A binder for this site on the UPF0235 protein V22_14070, from Planctomycetaceae, faced a mixed chemical problem. Aliphatic side chains lay beside a strand with exposed backbone groups, flanked by basic residues on one side and an aspartate on the other, so nonpolar surface had to be covered without leaving polar groups unpaired. All structures and binding outcomes described here were computed by prediction, and none was measured.

Target sequence: MTSSGEVELTVTSDGIRLPVQARPSAKKNGILGVHDGRLKVAVTQAPEQGKANKAIVDVLAKLLGLKRSQIALQSGATSTQKNFIVTGVTQDELNARLQPFI

Starting minibinder, 68 residues: MPVTQEEIFRLAIKLLRLARKTGDEDAAEVASAFQDALFENPSQAGYELAKRVFERLIRRLERELASR

Computed backbone of the complex, before any changes:
Amino acid sequence: MTSSGEVELTVTSDGIRLPVQARPSAKKNGILGVHDGRLKVAVTQAPEQGKANKAIVDVLAKLLGLKRSQIALQSGATSTQKNFIVTGVTQDELNARLQPFI
Amino acid sequence: MPVTQEEIFRLAIKLLRLARKTGDEDAAEVASAFQDALFENPSQAGYELAKRVFERLIRRLERELASR
Repeated sequence: MTSSGEVELTVTSDGIRLPVQARPSAKKNGILGVHDGRLKVAVTQAPEQGKANKAIVDVLAKLLGLKRSQIALQSGATSTQKNFIVTGVTQDELNARLQPFI
Repeated sequence: MPVTQEEIFRLAIKLLRLARKTGDEDAAEVASAFQDALFENPSQAGYELAKRVFERLIRRLERELASR
């Protein structure tokens, strides 16, 4: 059981910054809780960064009930520590959508 | 100067923000589609095309907001 912690969401002029810790090459896609303020996201795709980035957007859109066009990579294209910008929701709405997974 | 992946990410985010403010879902989907394509097949030509497309849409949406 992952200890309950909050994802360190930040309101920016472009939307809500969602910090992610990526786990590529996992057995299945999923949101695995929170580590150090970052949402842990597992994807089955290989560690090749471009494939993992697209897969993370797919997982986030599906599990959080967002459109893919609401999610954009801000930074960390080649890092396991990534930041995404989420548009079209408030921080409180995004937190609420995250609750089932943390 | 070459177009960087970082510049394209910044332009995509700006376009998505403007698309939300104007309600232009087609513009938002264009930004998403280009981002996906460049994740899988990064290339300088792709970045240059994305930049041209994003900047044109951004200018159009900015004019639309200014006229409101």

Two binder helices formed the starting interface. From the first, Phe9 rested on target Leu73 and Ala77, and Ile13 on target Asp14, Gln74 and Ile85. From the second, Gln35 hydrogen-bonded to the backbone of target Leu73, Phe39 lay against that leucine and an adjacent target helix, and Asp36 and Glu40 paired with target Arg68 and Lys54. Each step modified the best design so far, termed the template.

Q5T, early in the first helix, came out ahead in the prediction and became the template. Gln5 had only grazed target Ala77, and Thr5 made no persistent contact, so the contacts did not explain the gain.

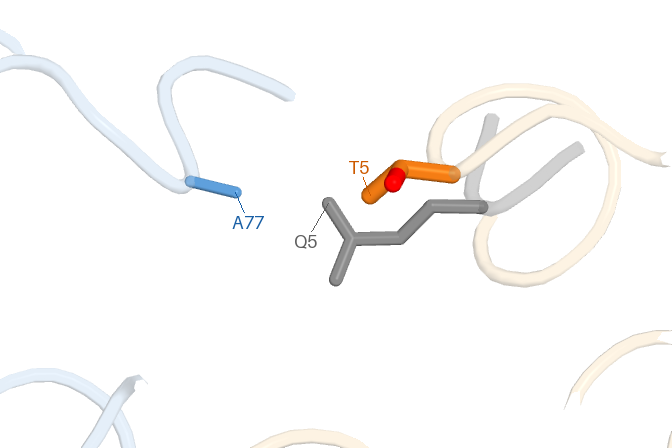
Q5T near target Ala77, with the old side chain in gray, the new one in orange and target residues in blue. Only one of the repeated predictions is pictured each time, with dashes for its possible hydrogen bonds; the text follows the consensus of the predictions, so the two can differ.

F9N finished about level with the template and was not kept. Asn9 preserved the contact with target Leu73, reached Gln74 and hydrogen-bonded to its backbone, while binder Phe39 lost its packing against target Gly50. The new polar bond may have offset the loss of the ring.

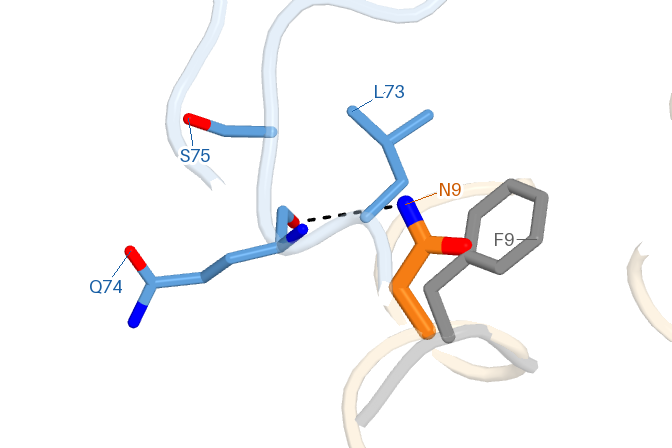
F9N beside target Leu73, Gln74 and Ser75.

F39S, in the second helix, fell far behind in the prediction. Phe39 had covered target Gly50, Asn53, Lys54 and Leu73, with a main-chain hydrogen bond to Gly50. The variant could not be placed reliably, probably because serine was too small and polar to cover this patch.

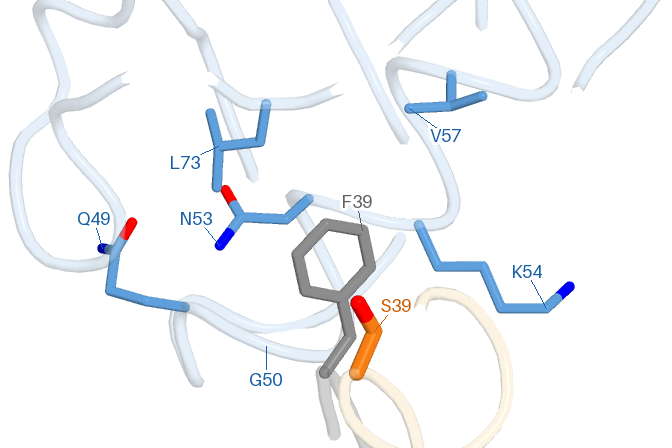
F39S with target Gln49, Gly50, Asn53, Lys54, Val57 and Leu73.

With F39K, the design came out behind, and its binding mode was uncertain. Lysine offered more hydrocarbon than serine, but its positive charge was presumably unwelcome between target Leu73 and Lys54.

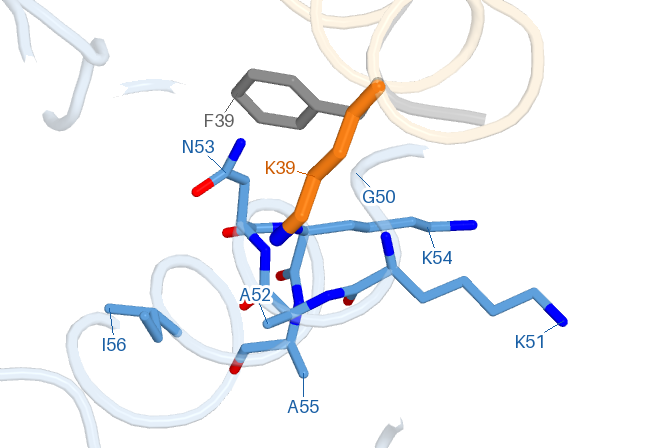
F39K overlaid on the template's pose, with target residues Gly50 through Ile56.

Q35Y+D36K put the design far behind in the prediction. It removed both the amide that bonded to the backbone of target Leu73 and the carboxylate that lay against target Lys54 and paired with Arg68. No dependable complex emerged. Tyrosine's bulk or repulsion of the new lysine could have been responsible.

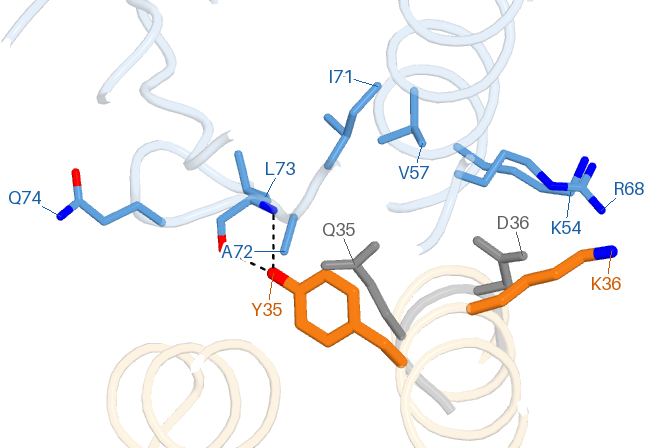
Q35Y+D36K with target Lys54, Val57, Arg68 and Ile71 through Gln74.

The prediction placed F9Y behind the template. Tyr9 still lay against target Leu73 and also reached Ala77, so lost packing was not an evident cause. Its hydroxyl may have been shielded from water without finding a partner.

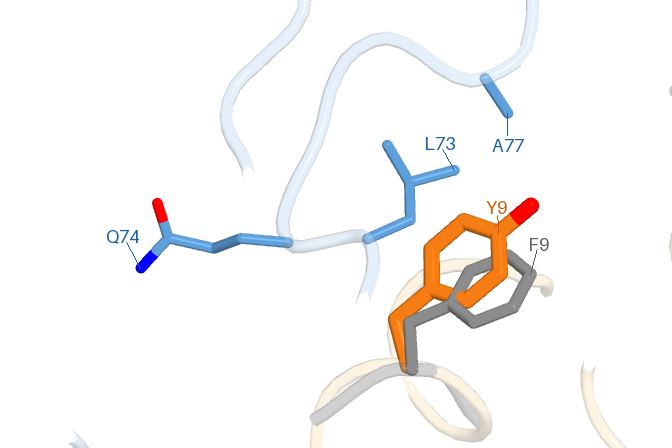
F9Y beside target Leu73, Gln74 and Ala77.

E40D made no appreciable difference, and the template was retained. In that template Glu40 leaned on target Lys54; Asp40 did likewise and also formed a salt bridge. The flexible lysine apparently accommodated an acid of either length.

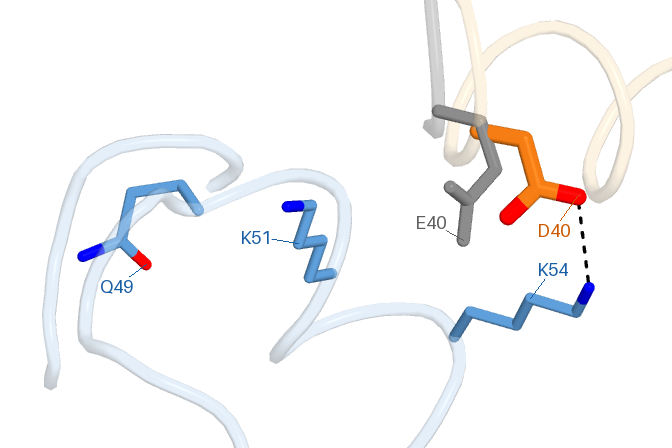
E40D near target Gln49, Lys51 and Lys54.

E6R+I13W, both in the first helix, came out far behind, with no well-defined placement. Glu6 had lacked a lasting target contact, whereas Ile13 had fitted against target Asp14, Gln74 and Ile85. Crowding by the large indole was therefore plausible, although the charge reversal was not tested separately.

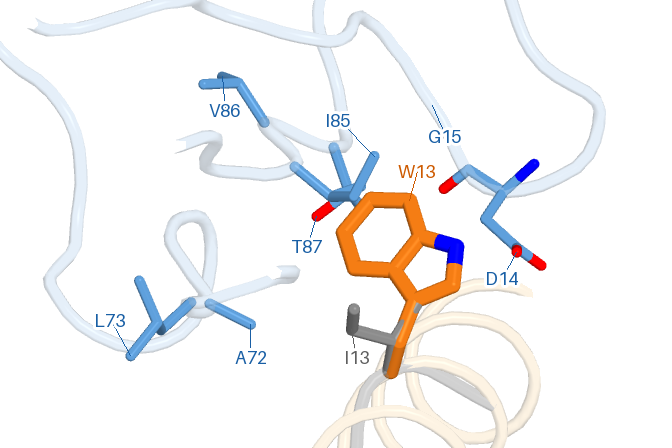
I13W overlaid on the template's pose, near target Asp14, Ala72, Leu73, Ile85 and Thr87.

I13P+S32Q also trailed by a wide margin in the prediction. Proline removed the isoleucine side chain and probably distorted the first helix, since it cannot donate a backbone hydrogen bond. In the second helix, glutamine replaced a small serine that had touched target Ser69. Either change could have left the binder without a reliable fit.

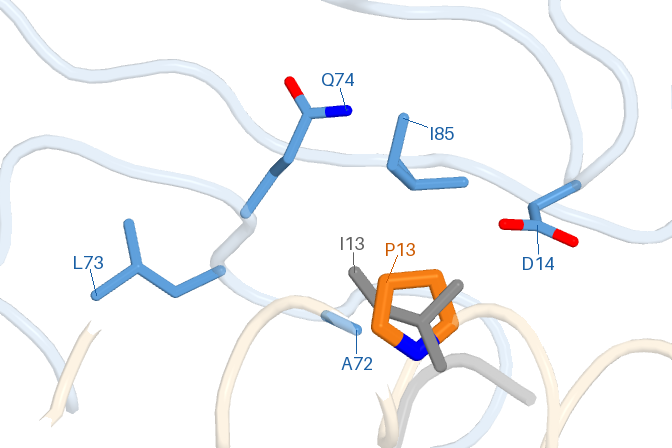
I13P with target Asp14, Ala72, Leu73, Gln74 and Ile85.

Q35V came out far behind and gave no convincing complex. Valine's side chain could not reproduce the hydrogen bond from Gln35 to the backbone of target Leu73, and its β-branched shape may also have suited the helix poorly.

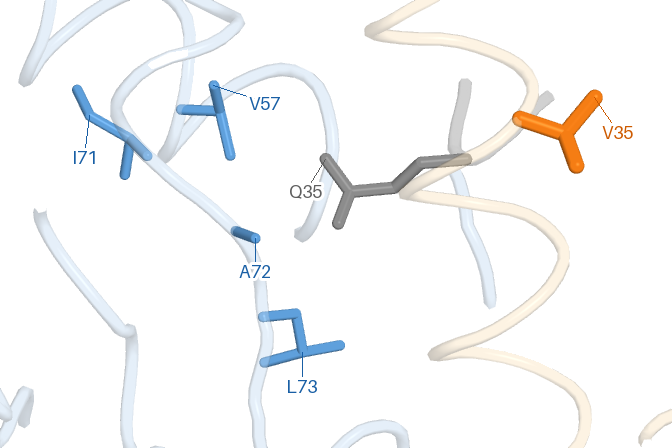
Q35V facing target Val57, Ile71, Ala72 and Leu73.

Q35L likewise ended far behind in the prediction, with its position unresolved. Because leucine favors helices and is close to glutamine in size, this result pointed to the missing amide as the shared problem. The backbone of target Leu73 seemed to need a polar partner in this pose.

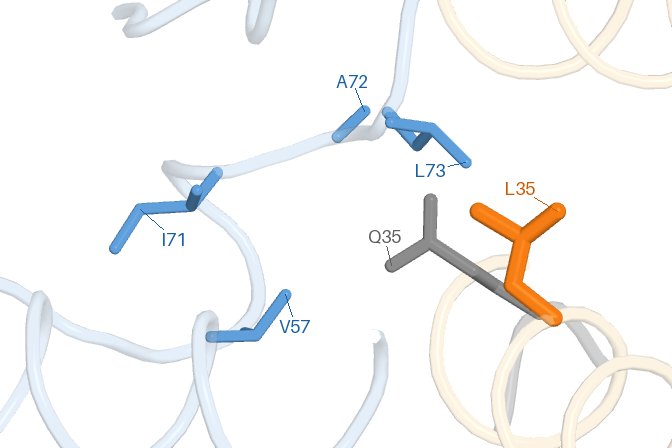
Q35L overlaid on the template's pose, facing target Val57, Ile71, Ala72 and Leu73.

F9A+F39L came out far ahead in the prediction and became the template. Ala9 only skimmed target Ala72, Leu73 and Gln74. Leu39 gave up target Gly50, kept Asn53, Lys54 and Leu73, and added the nonpolar Val57. The binder shifted, bringing its Thr5 against target Leu73 and Gln74 and joining its Glu6 to Gln74 through a hydrogen bond between backbones. Binder Ile13 left Gln74, and the salt bridges from binder Arg17 and Glu25 to target Asp14 and Lys67 disappeared. Smaller side chains may have let the first helix settle closer to the strand, but neither substitution could be credited alone.

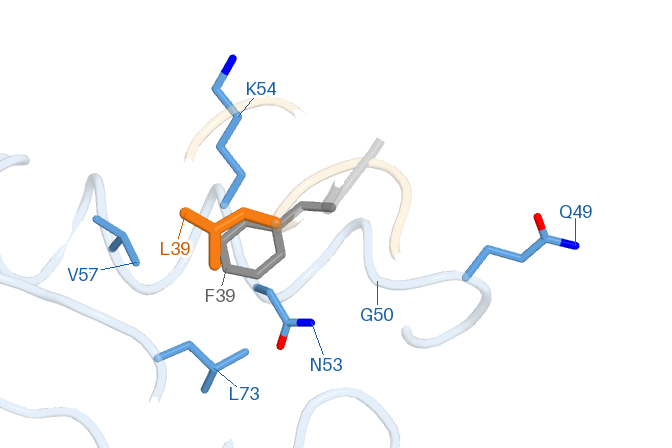
F39L with target Gln49, Gly50, Asn53, Lys54, Val57 and Leu73.

T5L+E6W dropped far behind this template and could not be positioned with confidence. Both original residues had lain against target Gln74, with Thr5 also touching Leu73. Tryptophan could in principle make the same backbone hydrogen bond as Glu6, but added bulk at either position may have prevented the close approach required.

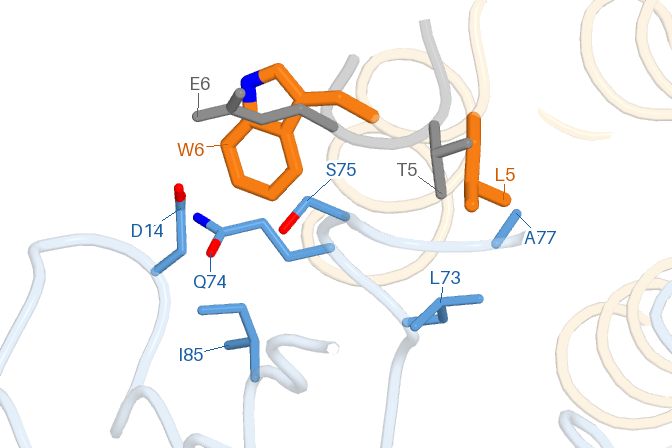
T5L+E6W with target Asp14, Leu73, Gln74, Ser75, Ala77 and Ile85.

A9N+I13V left the design far behind in the prediction, without a settled binding mode. Valine shortened a side chain that had been resting on target Ala72, Ile85 and Thr87. Asn9 had been tolerated earlier, but the shifted pose may have left it less room. The two effects were not separable.

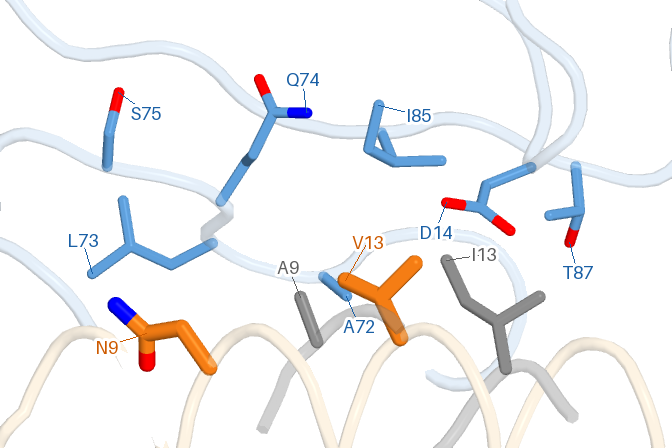
A9N+I13V with target Asp14, Ala72 through Ser75, Ile85 and Thr87.

L16F, further along the first helix, moved ahead and was carried forward. Leu16 had scarcely reached target Ser69, whereas Phe16 lay against it. Elsewhere, binder Asp36 gained contact with target Lys54, binder Pro42 met target Ala77, and the Leu39 backbone hydrogen-bonded to target Asn53, while binder Glu40 lost a salt bridge to Lys54. The ring's longer reach may have improved the overall seating.

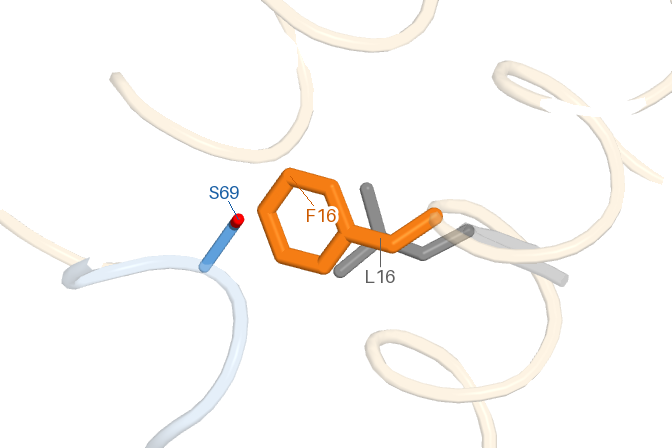
L16F beside target Ser69.

R10V+F16H came out ahead in the prediction and was adopted. Val10 replaced a salt bridge to target Asp14 with simple packing, and His16 maintained the contact with target Ser69. A polar ring may have suited the serine better, but the contacts did not reveal which substitution helped.

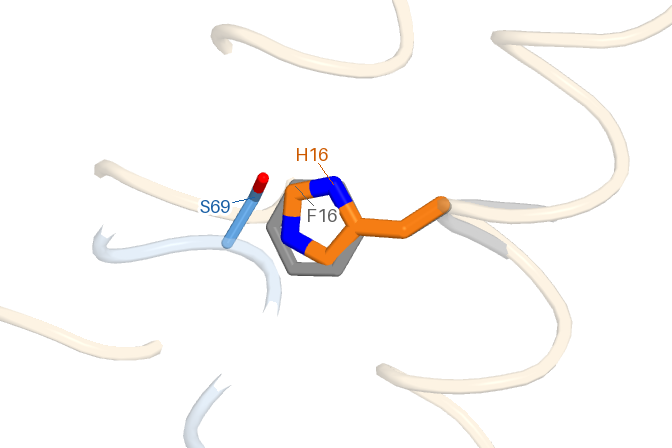
F16H beside target Ser69.

With A9D+L39E, the design fell far behind and had no reliable placement. Ala9 had sat close to the target strand, and Leu39 against target Asn53, Lys54, Val57 and Leu73. Burying a carboxylate at either position was probably costly, even with Lys54 nearby.

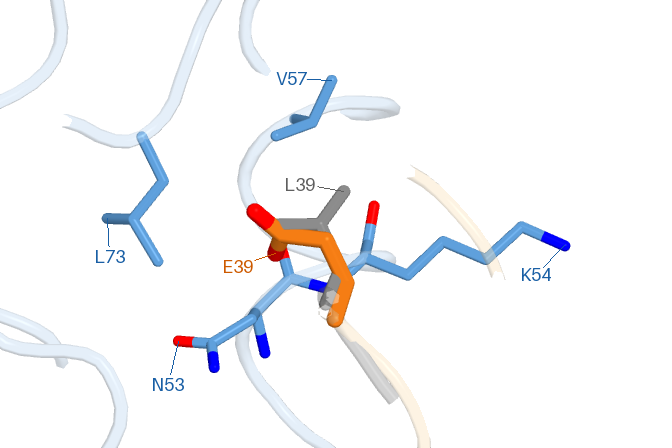
L39E overlaid on the template's pose, with target Asn53, Lys54, Val57 and Leu73.

The best design overall carried Q5T+F9A+R10V+L16H+F39L. It came out far ahead of the starting minibinder, with a confidently predicted interface.

Final sequence: MPVTTEEIAVLAIKLHRLARKTGDEDAAEVASAFQDALLENPSQAGYELAKRVFERLIRRLERELASR

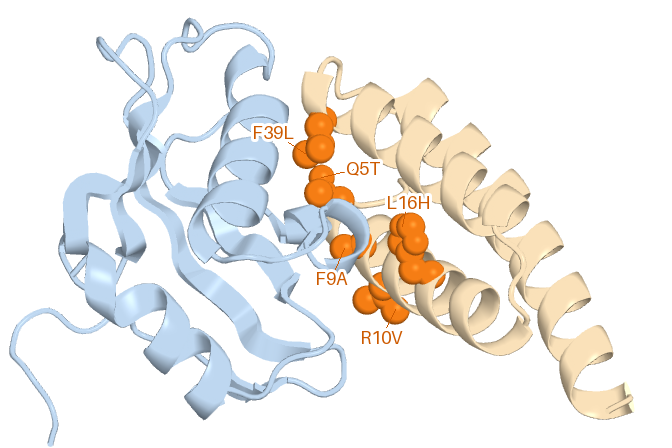
The final complex, with the target in pale blue, the binder in pale orange and side chains that differ from the start as orange spheres.

For this target, the predictions favored a binder with a hydrophobic residue at position 39, against target Val57 and Leu73, and the best combination tried was Leu39 with a small Ala9. Along the target strands, they favored a compact Thr5, a Glu6 backbone within bonding distance of target Gln74, and an aliphatic Ile13 over target Ala72, Ile85 and Thr87. At the edges, the preferred design placed a ring at position 16 against target Ser69, Val10 against target Asp14, and acids at positions 36 and 40 opposite target Arg68 and Lys54. Binder Gln35 appeared worth keeping, although it was tested only before the pose shifted and was not among the final contacts. The predictions disfavored serine or charge at binder position 39, tyrosine at 9 and nonpolar residues at 35. On the weaker evidence of paired substitutions, they also argued against bulk at positions 5 and 6, an acid at 9, a base at 36 and replacement of Ile13.